Researcher: The target is a bacterial transposase IS200-like domain-containing protein.

Target sequence: MELPRRKPNRLPNYDYSQAGYYFITLCTKDKQPLFWQPSVGADIIRPPQGIQLSSIGRVVDEAIRAIPAHYPNVALDKFVVMPNHIHLILALAEPDGRIISAPTKPLSTVIGSMKRAAAKRAGIPLWQKSFHDHVIRGEADYRRIWNYIDANPRKWREDCYYV

Starting minibinder: MRTKSQKKFERILRAVLAINRKSGFSKRLFRHFARIFERQFLRIFGGSDEEFFEKIFEEVLKEL

Backbone model:
């Protein structure tokens, strides 16, 4: 199973308009730790239930949660907003039963729309270009990814995005 | 007989079933994603169709 890296890497031969389950990572421009409230001395260990989002972090959280309203064929599963990046599990299903059966909107379109909405409300150049994605392959892969996301806040100091 | 939103929900669940079969996911994982879609549909299109969405859910499950 591939866990996310700092540098986004898309599968060159995979059609990302396909229905499927995806693990997505987005990072802030220059890894700026914008999404959590500032901590005193930067040594505060955050418990799993004690994440306190900054105003920009709340904007991002809302944009993530809005994805299904804009794309009813996209399910939002587990996600986390970390200080300088986010992880999402998304399920992309086929379009509705309309006679002209278009493919599911590409993952890049879904993610791009969310990124733009968040950046507009934040009023700053928020995001590193591109994003990292991983096609979830089977239940063991899903469980590993789910557990990784769940543990991410308490393992923040060990994270490859830690600054 | 089914409304446009009900037909759309059914097609989404069948797409989830197809993904599940191609990917080798368990019935438990299918139910997991199908329930996420159901909750989202109830939120987006209104809760008055809950009984109908549950009926569609059961029909698609029979194909597992």
């Amino acid at each position: 199973m591939e866990l996310p890296r700092r540098k986004p890497n898309r599968l060159p031969n995979y059609d990302y308009s396909q229905a499927g389950y995806y693990f997505i990572t987005l990072c802030t421009k220059d890894k700026q730790p914008l999404f959590w409230q500032p901590s005193v001395g930067a040594d505060i260990i955050r418990p799993p239930q004690g994440i306190q989002l900054s105003s920009i972090g709340r904007v991002v959280d809302e944009a993530i949660r809005a994805i299904p309203a804009h794309y009813p064929n996209v399910a939002l599963d587990k996600f986390v907003v970390m200080p300088n990046h986010i992880h999402l599990i998304l399920a992309l299903a086929e379009p509705d039963g309309r006679i002209i059966s278009a493919p599911t909107k590409p993952l890049s379109t879904v993610i791009g729309s969310m990124k733009r909405a968040a950046a507009k409300r934040a009023g700053i150049p928020l995001w590193q270009k591109s994003f990292h994605d991983h096609v979830i392959r089977g239940e063991a892969d899903y469980r590993r990814i789910w557990n990784y996301i769940d543990a991410n806040p308490r393992k923040w100091r060990e994270d490859c995005y830690y600054v | 007989m089914r409304t446009k939103s009900q037909k759309k929900f059914e097609r989404i669940l069948r797409a989830v079933l197809a993904i599940n079969r191609k990917s080798g996911f368990s019935k438990r994982l299918f139910r997991h994603f199908a329930r996420i879609f159901e909750r989202q549909f109830l939120r987006i299109f209104g809760g008055s169709d809950e009984e109908f969405f549950e009926k569609i859910f059961e029909e698609v499950l029979k194909e597992l």

Modeller: All structures and binding effects here are computed, not measured.

Researcher: What does L29F/F41I do to the binder?

Modeller: It comes out far behind the starting design in the prediction. Originally, L29 rests against the target's E139 and Y142, and F41 against its P72. The mutant cannot be placed reliably, so there are no new contacts to interpret, and neither mutation can be singled out.

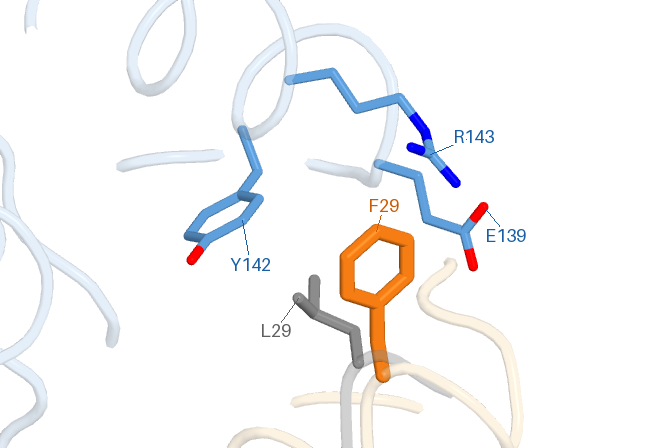
L29F near the target's E139, Y142 and R143, with the old side chain gray, the new one orange and target residues blue. These views use one predicted model apiece and draw its polar contacts as dashes; the text goes by what most predictions agree on, which may be fewer bonds.

Researcher: And R11F, in the first helix?

Modeller: Predicted affinity falls. Arginine lies against the target's D96, whereas phenylalanine only grazes its E94, P95 and G97. A rigid ring may suit this acidic loop less well than a flexible, positive side chain.

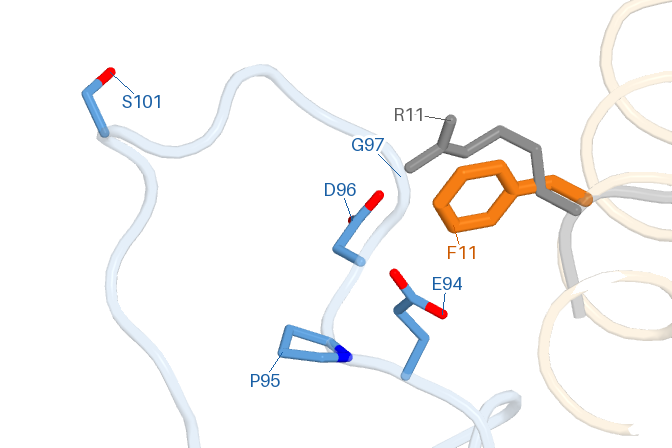
R11F with the target's E94, P95, D96 and G97.

Researcher: What about L29Q, in the second helix?

Modeller: The predicted effect is negative. Glutamine keeps leucine's contact with the target's Y142 but loses E139, while the binder's F25 shifts from target R137 to E139. A polar amide is probably a poorer partner for this surface than a hydrocarbon.

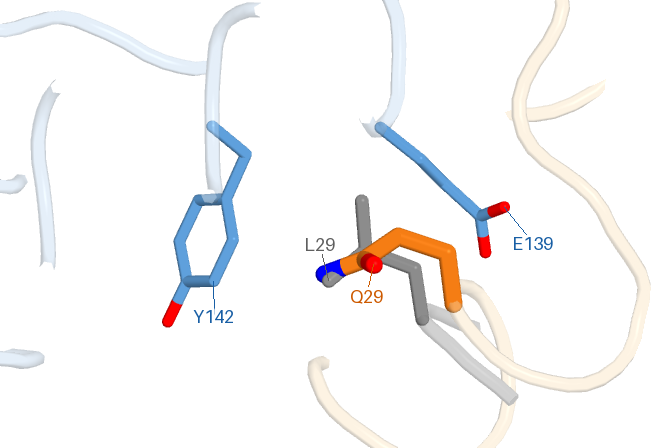
L29Q beside the target's E139 and Y142.

Researcher: How does L29I compare?

Modeller: It comes out ahead in the prediction and becomes the running best. Isoleucine retains the target's E139 and Y142 and also reaches its Y21. The binder's N20 gains a hydrogen bond to that tyrosine, and F25 picks up target E139. Branching nearer the backbone seems to fit better between the two tyrosines.

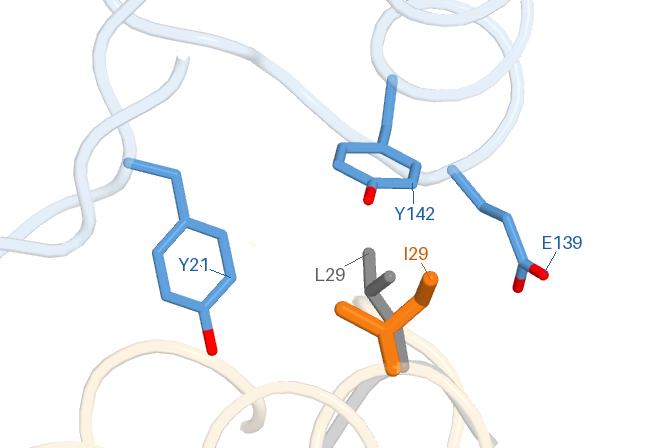
L29I among the target's Y21, E139 and Y142.

Researcher: Suppose we add S26N/R28E.

Modeller: Predicted affinity drops below the running best. Asparagine preserves serine's hydrogen bond to the target's E139, but glutamate replaces arginine's salt bridge to that residue with a like-charge pairing. Repulsion plausibly outweighs separating R28 from the target's positive R143, though the mutations are not tested apart.

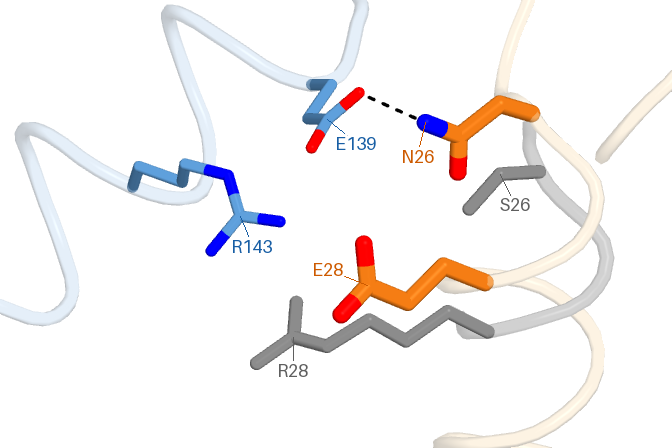
S26N/R28E near the target's E139 and R143.

Researcher: What happens with V16A, in the first helix?

Modeller: The predicted effect is strongly negative. Valine only brushes the target's Y21 and A93, and alanine brushes just A93. However, the binder's I19 and I29 both lose their hold on target Y21, suggesting that valine supports the packing around it.

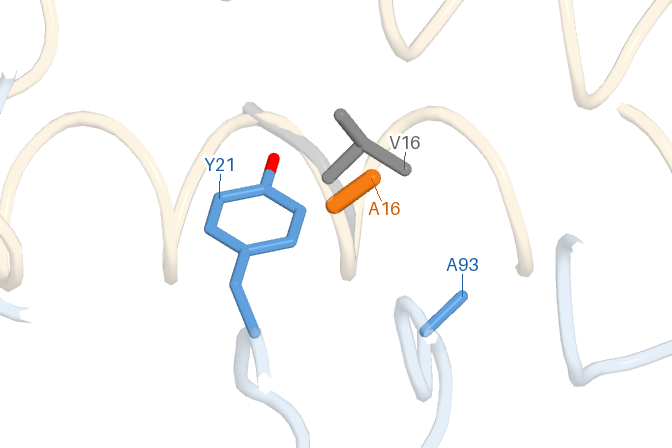
V16A with the target's Y21 and A93.

Researcher: And F25H, in the loop after that helix?

Modeller: Predicted affinity falls sharply. Phenylalanine nestles against the target's Y21, I136, G138 and E139, while the histidine mutant has no dependable modelled placement. A smaller, more polar ring may be unable to anchor the loop.

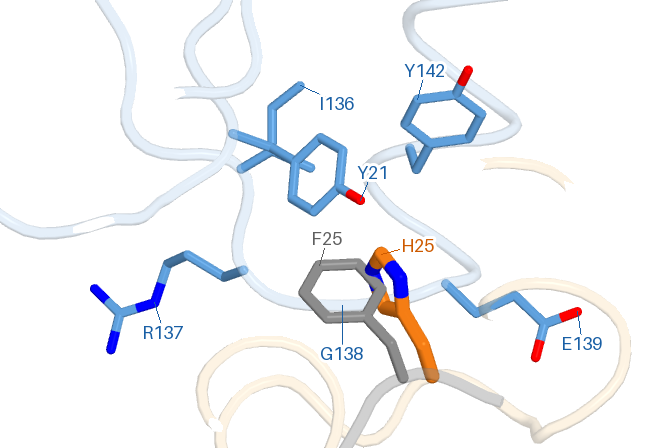
F25H with the target's Y21, Y142 and I136 through E139.

Researcher: How does R11M/I19V fare?

Modeller: It lands far behind the running best in the prediction. Methionine keeps arginine's contact with the target's P95 but trades D96 for I99. Valine touches the same target residues as isoleucine: A19, G20 and Y21. Lost charge or looser packing could contribute, but these contacts do not explain so large a drop.

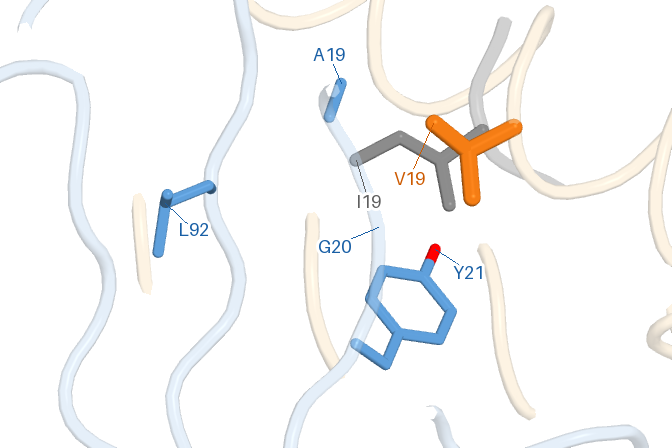
I19V against the target's A19, G20, Y21 and L92.

Researcher: What about S23Y, at the end of the first helix?

Modeller: Predicted affinity rises, making this the running best, with L29I retained. Serine hardly reaches the target's G138, whereas tyrosine lies against its V135 and R137. The ring probably adds useful packing on valine and along the arginine side chain. The binder's F45 also picks up target P72.

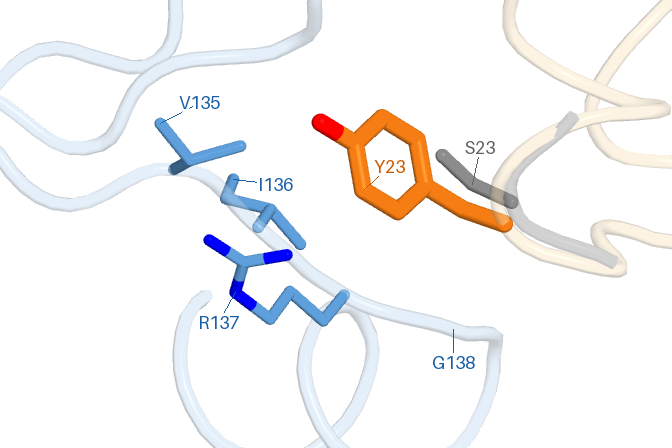
S23Y beside the target's V135, I136, R137 and G138.

Researcher: Does L61G, in the third helix, matter?

Modeller: The prediction is essentially unchanged, so the running best stays. Neither residue keeps in contact with the target. Glycine generally weakens helices, but may be tolerated this close to the chain's end.

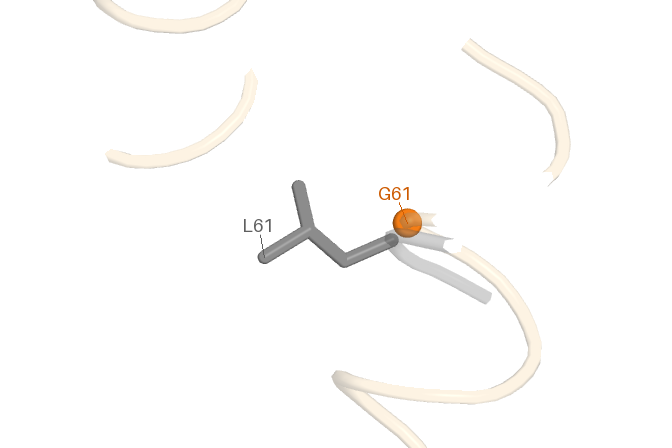
L61G with the old binder overlaid on the new pose and no target residue near enough to draw.

Researcher: What does F25N do?

Modeller: This mutant comes out behind in the prediction. Phenylalanine covers the target's Y21 and I136 through E139, while asparagine makes no lasting contact. The binder's S26 also loses its backbone hydrogen bond to target E139. Together with histidine, this suggests the loop needs a large nonpolar side chain.

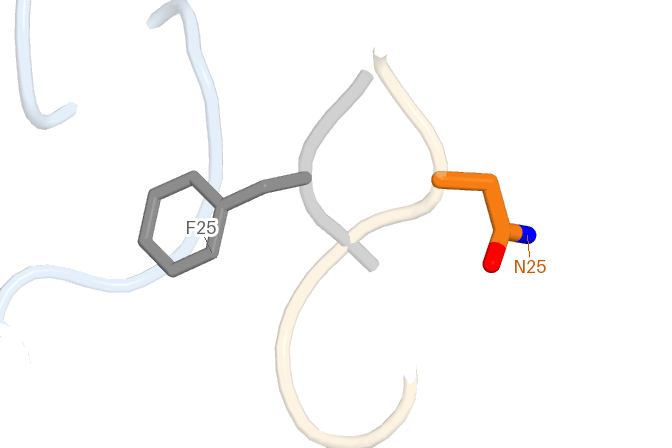
F25N with the old binder overlaid on the new pose and no target residue close enough to show.

Researcher: And I29V/I44M, both in the second helix?

Modeller: Predicted affinity holds about level, and neither mutation is kept. Valine retains the target's Y21 and Y142 but loses E139, while position 44 moves from target A69 to P72. The binder's Q40 loses a hydrogen bond to target L76's backbone. Reaching both tyrosines may be what counts at 29, although methionine could mask a cost.

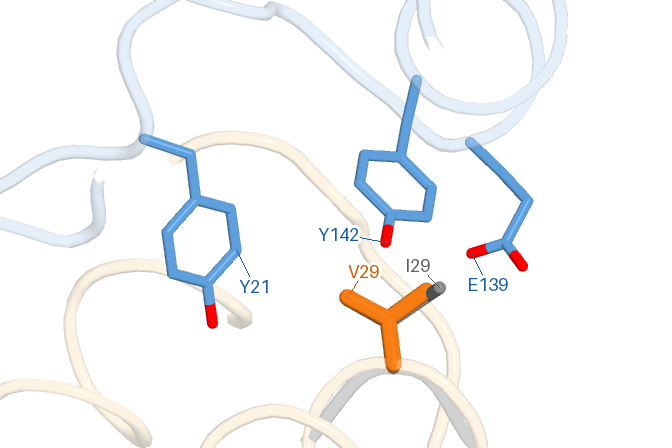
I29V with the target's Y21, E139 and Y142.

Researcher: What about the binder's R21K?

Modeller: The predicted effect is neutral, so arginine stays. Neither side chain settles against the target, and the swap conserves the positive charge.

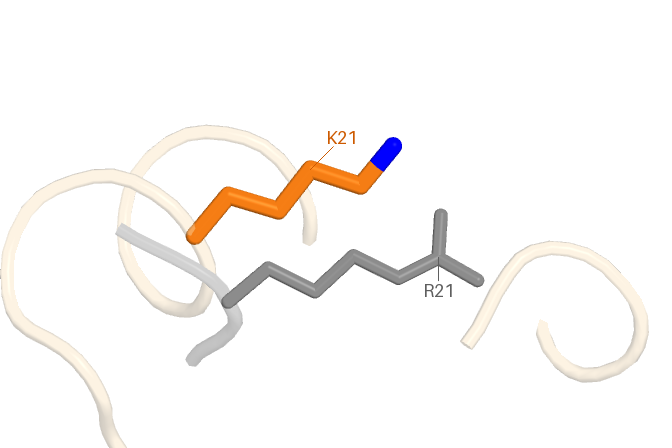
R21K, with no target residue near enough to draw.

Researcher: How about S26G/F33Y?

Modeller: It comes out roughly even in the prediction and is not carried forward. Glycine gives up serine's hydrogen bonds to the target's E139, and the binder's R28 loses its salt bridge there. Tyrosine keeps phenylalanine's packing on target Y21, D77 and A91, loses I89 and Y142, and hydrogen-bonds to D77. The binder's Y23 also forms a backbone hydrogen bond with target G138. Gains and losses may cancel.

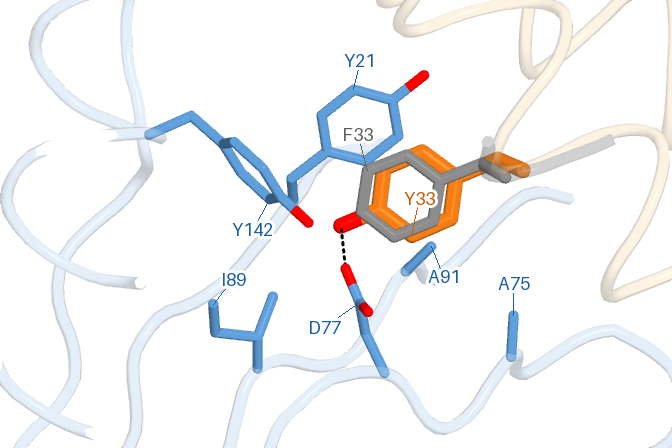
F33Y among the target's Y21, D77, I89, A91 and Y142.

Researcher: And I19L/S26D?

Modeller: Predicted affinity falls steeply. Leucine still meets the target's A19, G20 and Y21, but aspartate replaces serine's hydrogen bonds with a negative charge beside target E139. The binder's R28 salt bridge disappears, as does Y23's contact with target V135. Repulsion is a likely cause, though leucine's different shape may contribute.

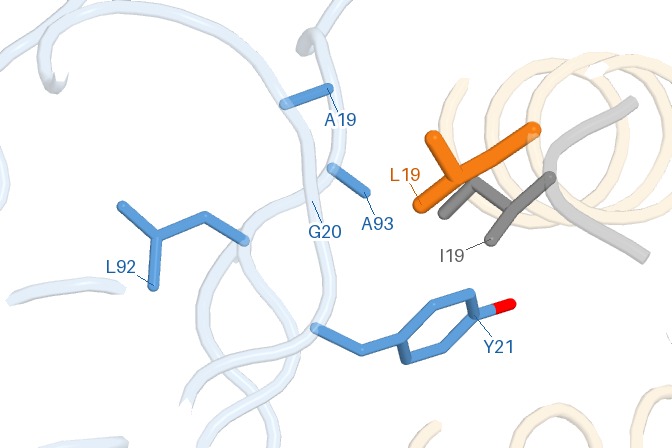
I19L beside the target's A19, G20, Y21, L92 and A93.

Researcher: What does I44K/F57I do?

Modeller: The predicted effect is positive, and this mutant becomes the running best. Isoleucine at 44 sits against the target's A69, which lysine only skims. Position 57, in the third helix, stays off the target before and after. The binder's F33, Q40 and F45 each lose some packing, so the contacts do not explain the gain, and neither mutation can take sole credit.

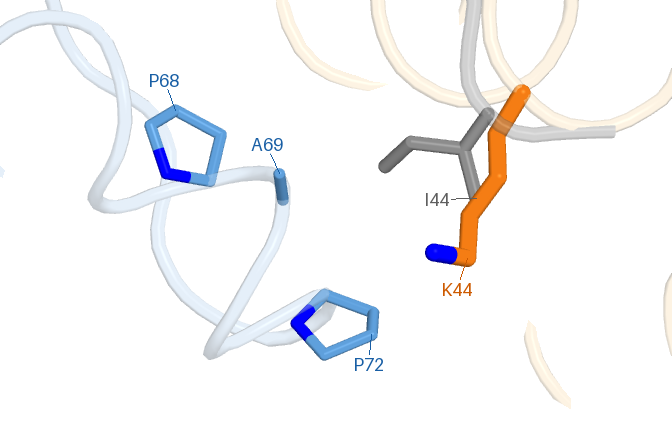
I44K near the target's P68, A69 and P72.

Researcher: Which design is best overall?

Modeller: The one carrying S23Y/L29I/I44K/F57I. It comes out far ahead of the start in the prediction, with a confidently modelled interface.

Final sequence: MRTKSQKKFERILRAVLAINRKYGFSKRIFRHFARIFERQFLRKFGGSDEEFFEKIIEEVLKEL

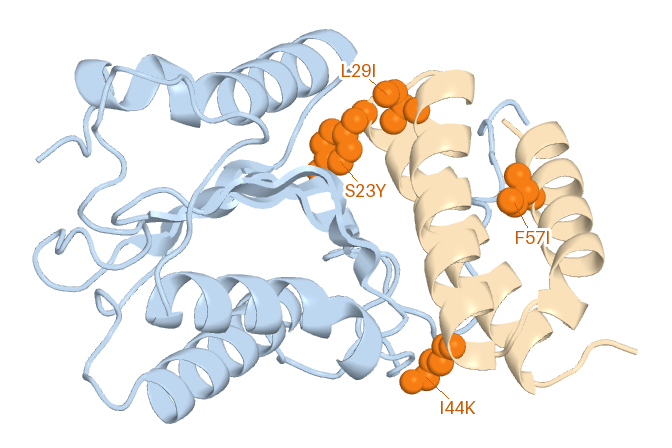
The final complex, with the target pale blue, the binder pale orange and side chains that differ from the start as orange spheres.

Researcher: So what does this target want from a binder?

Modeller: The predictions favor nonpolar packing around the target's Y21 and Y142. On the binder, that means phenylalanine at 25, a branched side chain such as isoleucine at 29 and an aromatic ring at 33, with V16 in support and I19 alongside. Tyrosine at 23 extends the interface over target V135 and R137.

The binder's I12, A15, I36 and F37 pack along the target's strands and adjoining loops, while H32 hydrogen-bonds to target D77 and Y142, and Q40 to the target's backbone. These positions are never varied, so their preferences are untested.

The predictions also favor keeping arginine at binder position 11, and hydrogen-bond donors or positive charge facing target E139. They argue against acidic residues at binder positions 26 and 28, polar replacements at 25 or 29, and shrinking V16, however little of the target it touches.